Redesigning a nanobody against the toxin CcdB

The target is the toxin CcdB from Myxococcota: MAQFDVYKNVRGGKFSLLLDVQTDLLARLATRVVVPMATVKQYGATPISRLNPIFKIQGARYVLVFQELAAIEANGLGEQVGTLAAHRAELVAALDLLLTGI

The starting nanobody, numbered sequentially along the chain, is: QVQLVESGGGSVQAGGSLRLSCAASGTGGIPLLYGWFRQAPGKEREGVAALNLLTGRTYYADSVKGRFTVSLDNAKNTVYLQMNSLKPEDTALYYCAALYLVRDSGGSTSLRYYWGQGTQVTVSA

The predicted pose of the binder on its target:
């Protein structure tokens, strides 16, 4: 598992994918810190600039809903469907905005 | 429940150095951010430094850049503020704060701030 890998959400529903944002600076845990992802169509709300970036995963456009950051059990992560590591700068900016307001 | 205990404050002459510590203890959450704040008498509280644990990035107020360094000893759950080249205008009560991702009794997660009691720093001319 690497930071910014994308997994299926075992629970399903509107947030069908999960972005793993776990880092080595956190204690090793049975849980993972994740950002839920929904397709643009299922999200329905207006995305918040920089806090809800949109990326294409396997042909569909997904909104990353950083304000819904959560901790889940590792068994809640399904099949890996991709990675957003190439977009690290934008993802790091969203995490900084969420936690620090800058 | 999380508790933050600050230490390392005191009096120094201008140009001196101090190292503040903030030990985090307790259960029931994942730390995501540590921050240092300060408040001088008659002034508004201001952010001084922060460490984002998810990104590893640090932030500093312009007034302290190049002089102060925030760091983490993850094994001890202790965050530090190294303060060098201290000036009289750095005199203030310094607070540690931490932002945790916590799980309530119903299983929902949320972000919660915890604050230390503060430690006094006094810099004489």
């Amino acid at each position: 598992m690497a930071q910014f890998d994308v997994y299926k959400n075992v629970r399903g529903g509107k947030f069908s994918l999960l972005l793993d944002v776990q880092t080595d600076l956190l204690a090793r845990l049975a849980t993972r810190v994740v950002v839920p992802m929904a397709t643009v169509k299922q999200y329905g709300a207006t995305p918040i600039s920089r806090l809800n970036p949109i990326f294409k995963i396997q042909g569909a456009r997904y909104v990353l809903v950083f304000q819904e950051l959560a901790a889940i059990e590792a068994n809640g992560l399904g099949e890996q469907v991709g990675t957003l590591a190439a977009h690290r700068a934008e993802l790091v900016a969203a995490l900084d905005l969420l936690l620090t307001g800058i | 429940q999380v508790q933050l205990v600050e230490s390392g404050g005191g009096s120094v002459q201008a140009g001196g150095s101090l190292r503040l510590s903030c030990a985090a203890s307790g259960t029931g959450g994942i730390p995501l951010l540590y921050g240092w704040f300060r408040q001088a008498p008659g002034k508004e509280r201001e952010g001084v430094a922060a460490l984002n644990l998810l990104t590893g990035r640090t932030y500093y107020a312009d007034s302290v850049k190049g002089r102060f360094t925030v760091s983490l000893d993850n094994a001890k759950n202790t965050v530090y503020l190294q303060m060098n080249s201290l000036k009289p205008e750095d005199t203030a009560l310094y607070y540690c704060a931490a932002l945790y991702l916590v799980r309530d009794s119903g299983g929902s997660t949320s972000l919660r701030y915890y604050w230390g009691q503060g430690t006094q720093v006094t810099v004489s001319a």

All structures and binding outcomes here are computed predictions, not measurements.

Q: What does G56F do, at a CDR2 glycine that only grazes target L25?

A: The prediction is essentially unchanged, so the starting design remains the reference, the best design so far. The ring rests on target T23 and L25 and binder N74 also meets L25, but binder L54 loses target V21. The gains and loss may cancel.

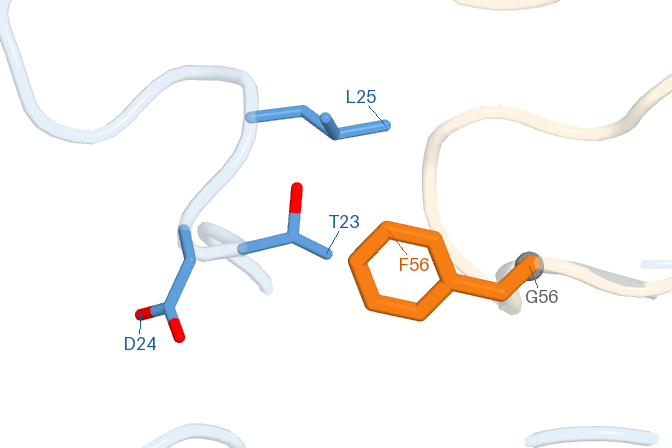
G56F beside target T23, D24 and L25, with the old side chain gray, the new one orange and target residues blue. The close-ups each come from a single predicted structure, whose polar contacts are dashed; the discussion ignores those that don't recur across predictions.

Q: Binder L54 in CDR2 lies against target V21, L95 and L99, and its backbone hydrogen-bonds to Q3. How does L54V fare?

A: It comes out far behind in the prediction. Valine keeps the same partners, so the contacts don't explain the drop. Perhaps its shorter side chain fills this hydrophobic hollow less well.

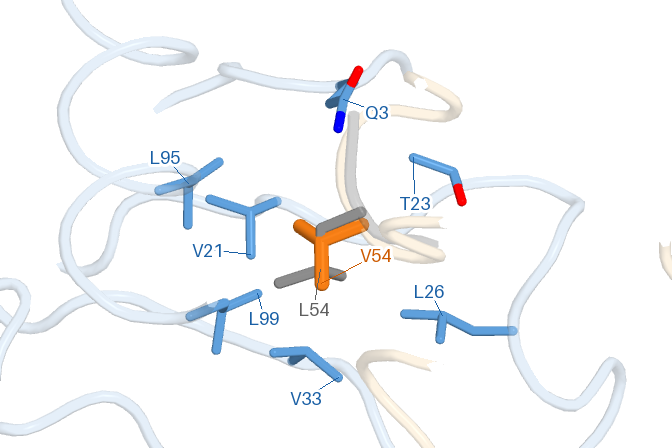
L54V among target Q3, V21, T23, L26, V33, L95 and L99.

Q: Next door, binder L53 leans on L26 in a target loop. What happens with L53Y?

A: The variant is predicted to bind much more weakly. It has no reliable modelled pose, so its contacts cannot be read. Tyrosine may be a poor shape for leucine's place.

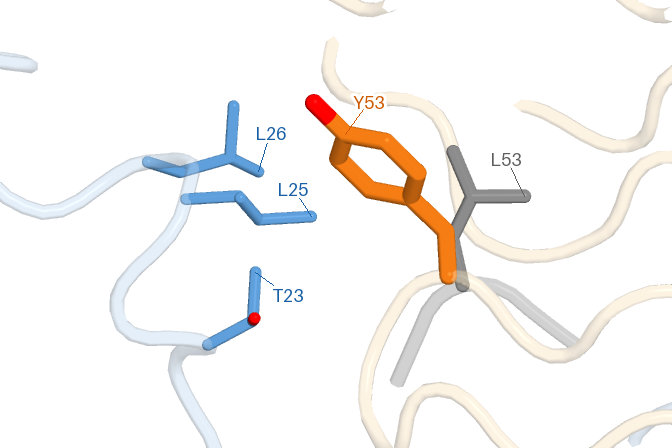
L53Y with target T23, L25 and L26.

Q: What about P31A, where a CDR1 proline just brushes target L26?

A: Alanine falls behind the reference in the prediction. It brushes L26 too, leaving no obvious cause at the interface. A smaller side chain might give the loop less support.

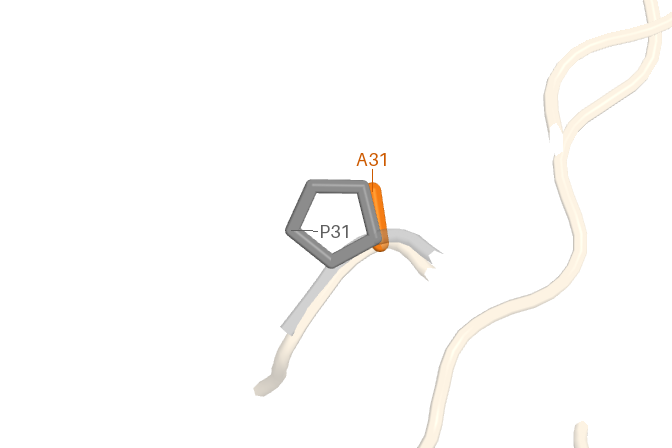
P31A, with no target residue close enough to be drawn.

Q: Binder L33, also in CDR1, sits against L99 on a target helix. What is the effect of L33Y?

A: Predicted binding is weaker. Tyrosine makes only glancing contact with target L99, suggesting that its flat ring cannot reproduce the snug fit between the leucines.

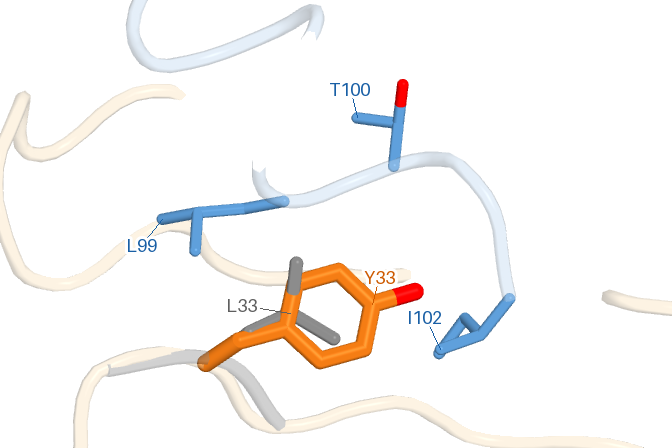
L33Y near target L99, T100 and I102.

Q: In CDR2, binder Y59 rests on target D96 and hydrogen-bonds to it. Where does Y59G lead?

A: This design comes out behind in the prediction. Glycine has no lasting contact with the target, and a new contact between binder L54 and target V33 does not compensate. Leaving this part of the helix uncovered is the likely cost.

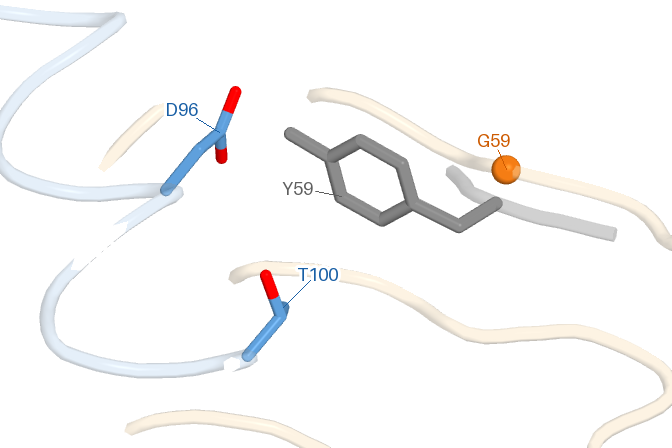
Y59G with target D96 and T100.

Q: Binder N52 in CDR2 also hydrogen-bonds to target D96. What does N52G change?

A: The prediction puts it far behind. The hydrogen bond disappears, and binder L54 exchanges target L99 for V33. Asparagine probably both satisfies the aspartate and holds CDR2 in position, jobs that a flexible glycine cannot take over.

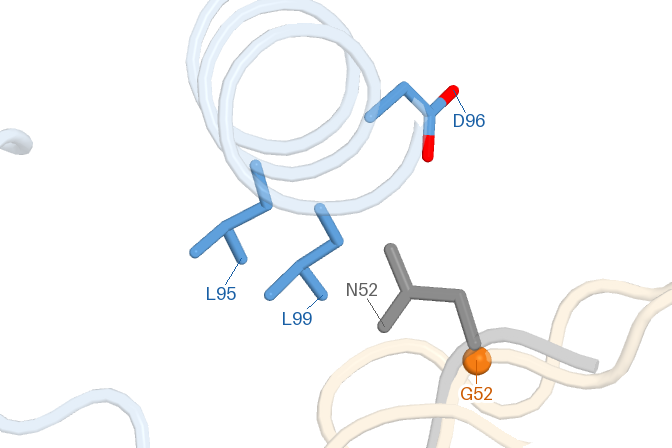
N52G facing target L95, D96 and L99.

Q: How does L54Y do, replacing the leucine that meets target Q3, V21, L95 and L99?

A: Much weaker binding is predicted, and no dependable pose emerges. Since smaller valine and larger tyrosine both lose heavily, this hollow appears to be closely matched to leucine.

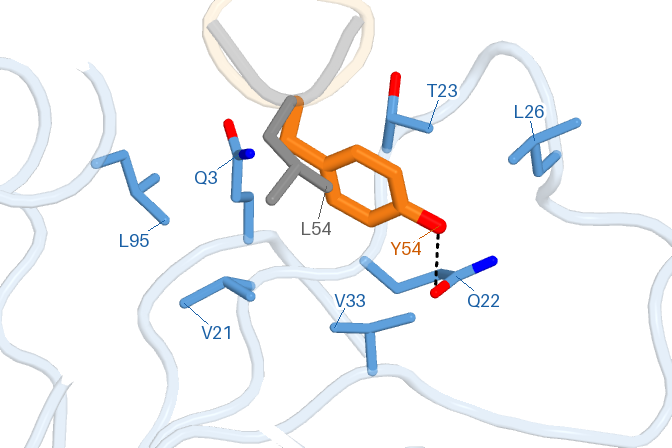
L54Y among target Q3, V21, Q22, T23, L26, V33 and L95.

Q: In CDR3, binder R103 hydrogen-bonds to the backbone of A71 on a target strand. What comes of R103F?

A: It comes out ahead in the prediction and becomes the reference. Phenylalanine gives up the hydrogen bond and lies against A71 instead. This small nonpolar residue probably suits a hydrophobic ring better than a flexible, charged side chain.

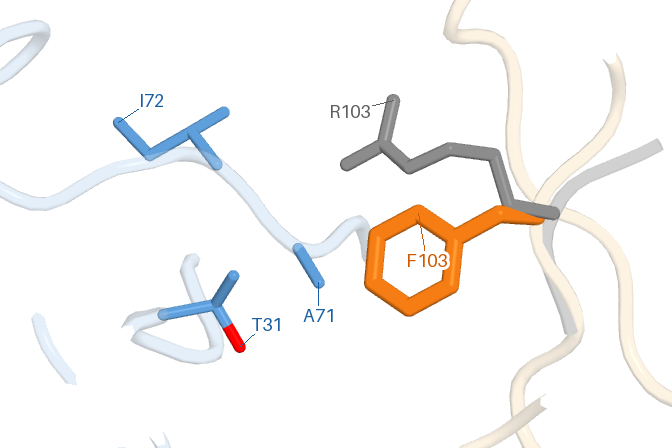
R103F beside target T31, A71 and I72.

Q: In this reference, binder L53 rests on target L25. What does L53T do?

A: Threonine is predicted to bind far more weakly. It only skims target T23 and L26, and CDR3's L99 loses contact with the target's own L99. A short, partly polar side chain seems a poor partner for this leucine-rich loop.

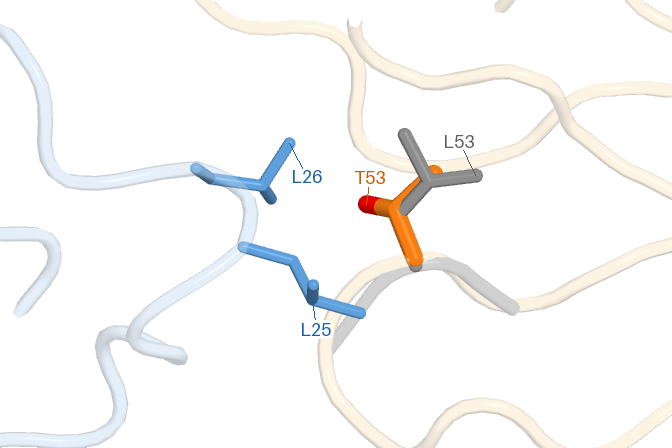
L53T with target L25 and L26.

Q: Binder T109 in CDR3 lightly touches target L69, A70 and A71. What happens with T109M?

A: The two designs are about level in the prediction, and threonine stays. Methionine settles onto A70 and A71 while binder F103 loses A71, so the two side chains may be competing for one surface.

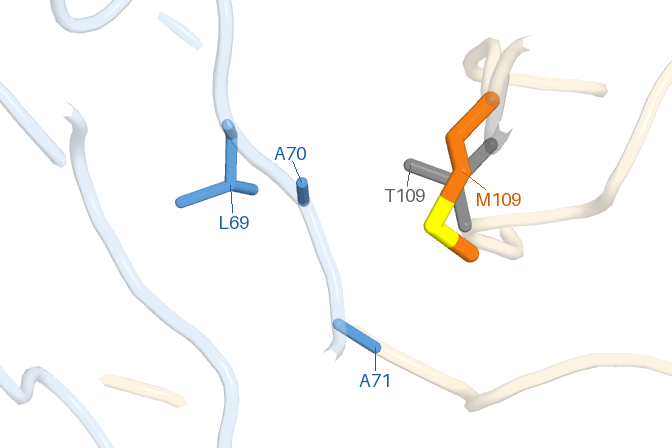
T109M near target L69, A70 and A71.

Q: What is the effect of P31I, at the proline that grazes target L26?

A: The variant is predicted to bind more tightly and takes over as the reference. Isoleucine itself still only grazes L26, but binder L32 and L54 now lie against that residue, and binder L33 picks up target L99. Meanwhile binder I30 loses target V33, and Y59 lets go of target D96. The benefit looks indirect: a bulkier side chain may reseat its neighbors in a way alanine cannot.

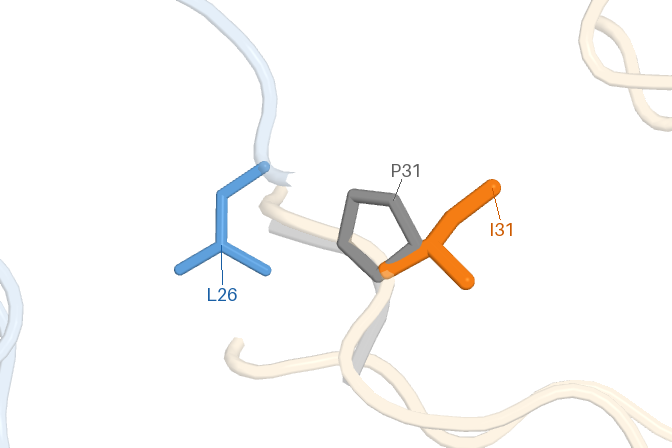
P31I with target L26.

Q: Binder L32 in CDR1 now bridges target L26 and L99. How does L32F fare?

A: It trails far behind in the prediction, with no trustworthy pose to inspect. The space between the target's loop and helix may be too tight for a rigid ring.

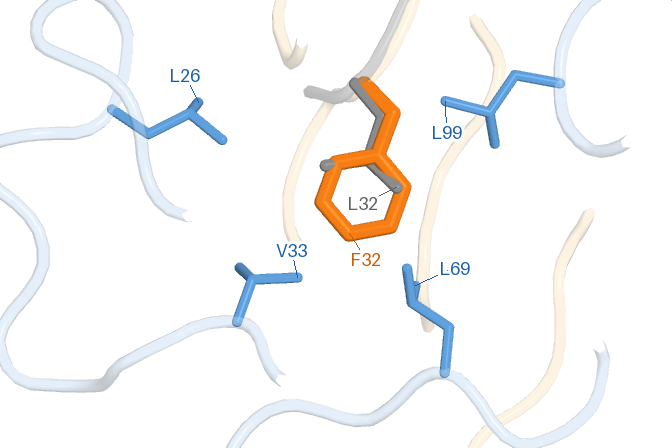
L32F among target L26, V33, L69 and L99.

Q: Binder Y59 now rests on target I102. What does Y59F, which removes only the hydroxyl, change?

A: Phenylalanine moves ahead in the prediction and is carried into the reference. Its ring lies on target D96 and T100. Tyrosine had already lost its hydrogen bond to D96, so dropping the hydroxyl probably costs little and lets the ring settle on the helix, keeping the cover that glycine lacked.

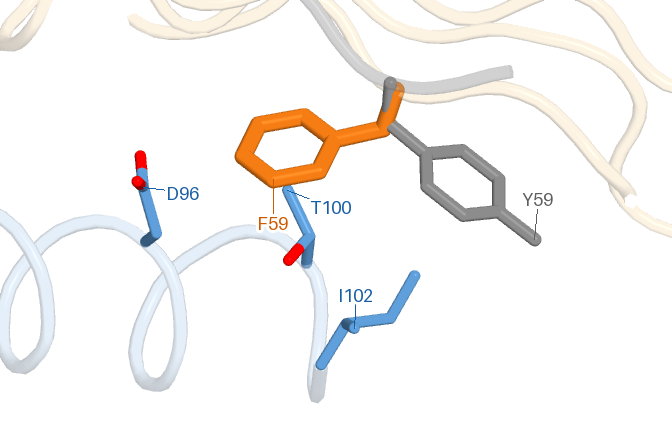
Y59F beside target D96, T100 and I102.

Q: In the current reference, binder T109 sits on target A71 and hydrogen-bonds to its backbone. What about T109F?

A: Predicted binding hardly moves, and the reference stands. The ring covers target A70 and A71 without the hydrogen bond, and binder L111 gains target L98 and L99. However, binder L101 loses target V33, and F103 loses target L29 and T31. As with methionine, extra bulk seems only to redistribute CDR3's contacts.

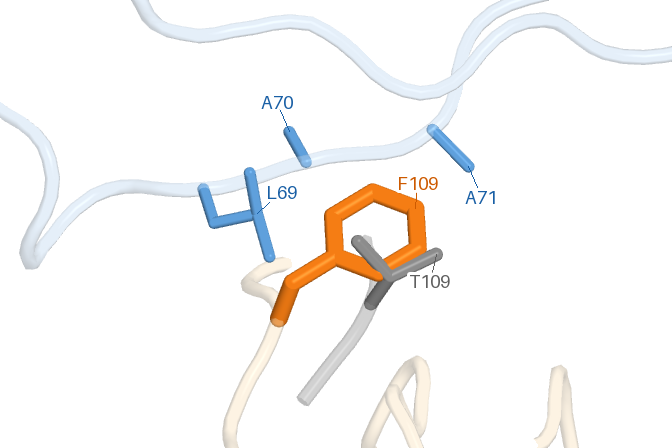
T109F with target L69, A70 and A71.

Q: Binder L53 lies on target L25, with its backbone hydrogen-bonded to T23. Where does L53F lead?

A: To much weaker predicted binding. Phenylalanine keeps both interactions, but binder L32 and L54 lose target L26, and F103 loses target L29. Binder L54 shifts toward target T23, V33 and L69. The ring appears to disturb the surrounding fit, which could also account for the tyrosine result.

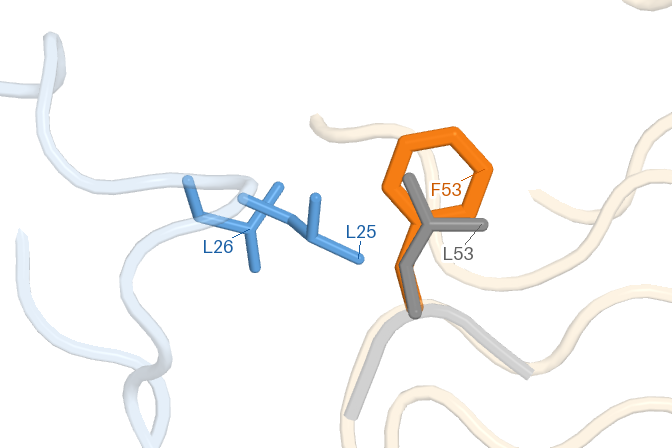
L53F next to target L25 and L26.

Q: What does L53D do, putting a charge in place of that leucine's contacts with target T23 and L25?

A: Aspartate lands far behind in the prediction. It retains only a faint touch on T23. Binder I30, L32 and L54 all lose target L26, though I30 gains V33. A carboxylate is costly to bury against leucines, which likely unsettles the whole patch.

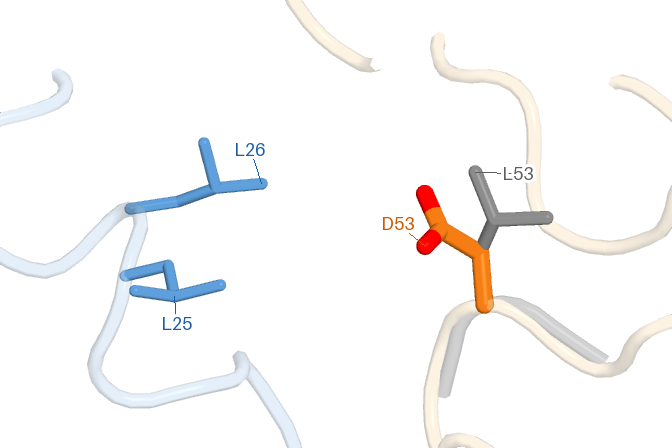
L53D with target L25 and L26.

Q: And L53V, a smaller hydrophobic substitution against the same target T23 and L25?

A: It is predicted to bind more weakly, though the loss is milder than for the other substitutions here. Valine contacts target L25 and L26 but lacks the backbone hydrogen bond. Binder L32 and L54 again lose target L26 and F103 loses L29, despite gains elsewhere on target L25, V33 and L99. Aliphatic character seems to matter here, with leucine's reach fitting best.

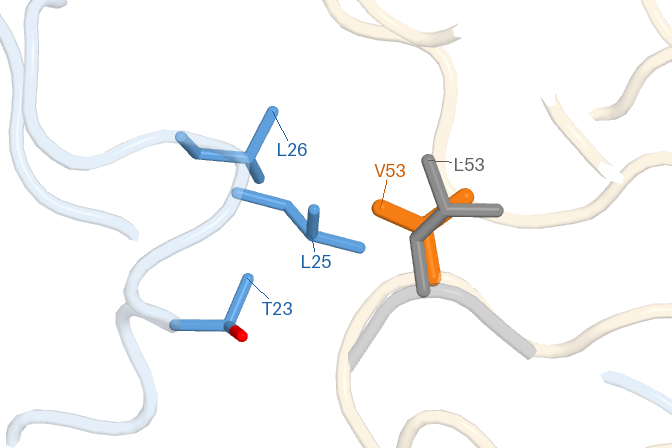
L53V near target T23, L25 and L26.

Q: Binder F59 covers target D96 and T100. What happens with F59W?

A: Tryptophan comes out behind in the prediction, so phenylalanine stays. The larger ring rests on target I102 instead, as tyrosine did before Y59F. Binder L54 takes up target L69 as L101 loses it, and N74 gains contact with target L25. Phenylalanine is probably the better size for this spot on the helix.

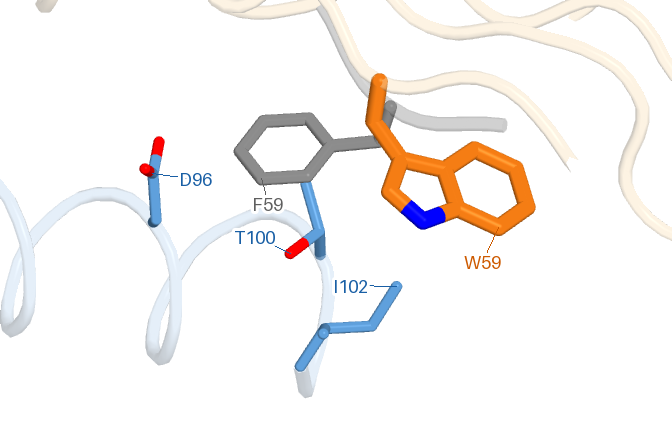
F59W beside target D96, T100 and I102.

The best design overall carries P31I, Y59F and R103F. It comes out far ahead of the start in the prediction, with a confidently modelled interface.

Its sequence is: QVQLVESGGGSVQAGGSLRLSCAASGTGGIILLYGWFRQAPGKEREGVAALNLLTGRTFYADSVKGRFTVSLDNAKNTVYLQMNSLKPEDTALYYCAALYLVFDSGGSTSLRYYWGQGTQVTVSA

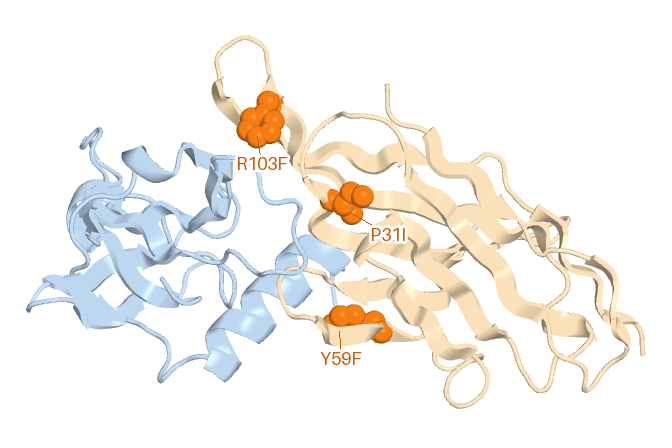
The whole final complex, with the target pale blue, the binder pale orange and the side chains that differ from the start as orange spheres.

The predictions favor a binder that meets CcdB's hydrophobic surface with closely fitted aliphatic side chains. Binder L32, L33, L53 and L54 cover target L25, L26, L95 and L99, and leucine beats every alternative tried at each position. Binder I30 and L99 add to that cover but were not varied. At binder position 31, isoleucine is preferred to proline or alanine, apparently through its effect on neighbors.

The polar center is target D96, which in the model takes hydrogen bonds from binder N52 and T55 and a salt bridge from R57. Only N52 was tested, and the predictions strongly favor it over glycine. Backbone hydrogen bonds from binder L53 and L54 to target T23 and Q3 help locate CDR2.

Phenylalanine is favored at binder position 59, over target D96 and T100, and at 103, over target L29, T31 and A71, where it works alongside binder L101. Added bulk at binder positions 56 and 109 brings no predicted gain. The changes to avoid are aromatic rings at binder positions 32, 33, 53 and 54, shorter side chains at 53 and 54, polarity or negative charge at 53, glycine at 52 or 59, and tryptophan at 59.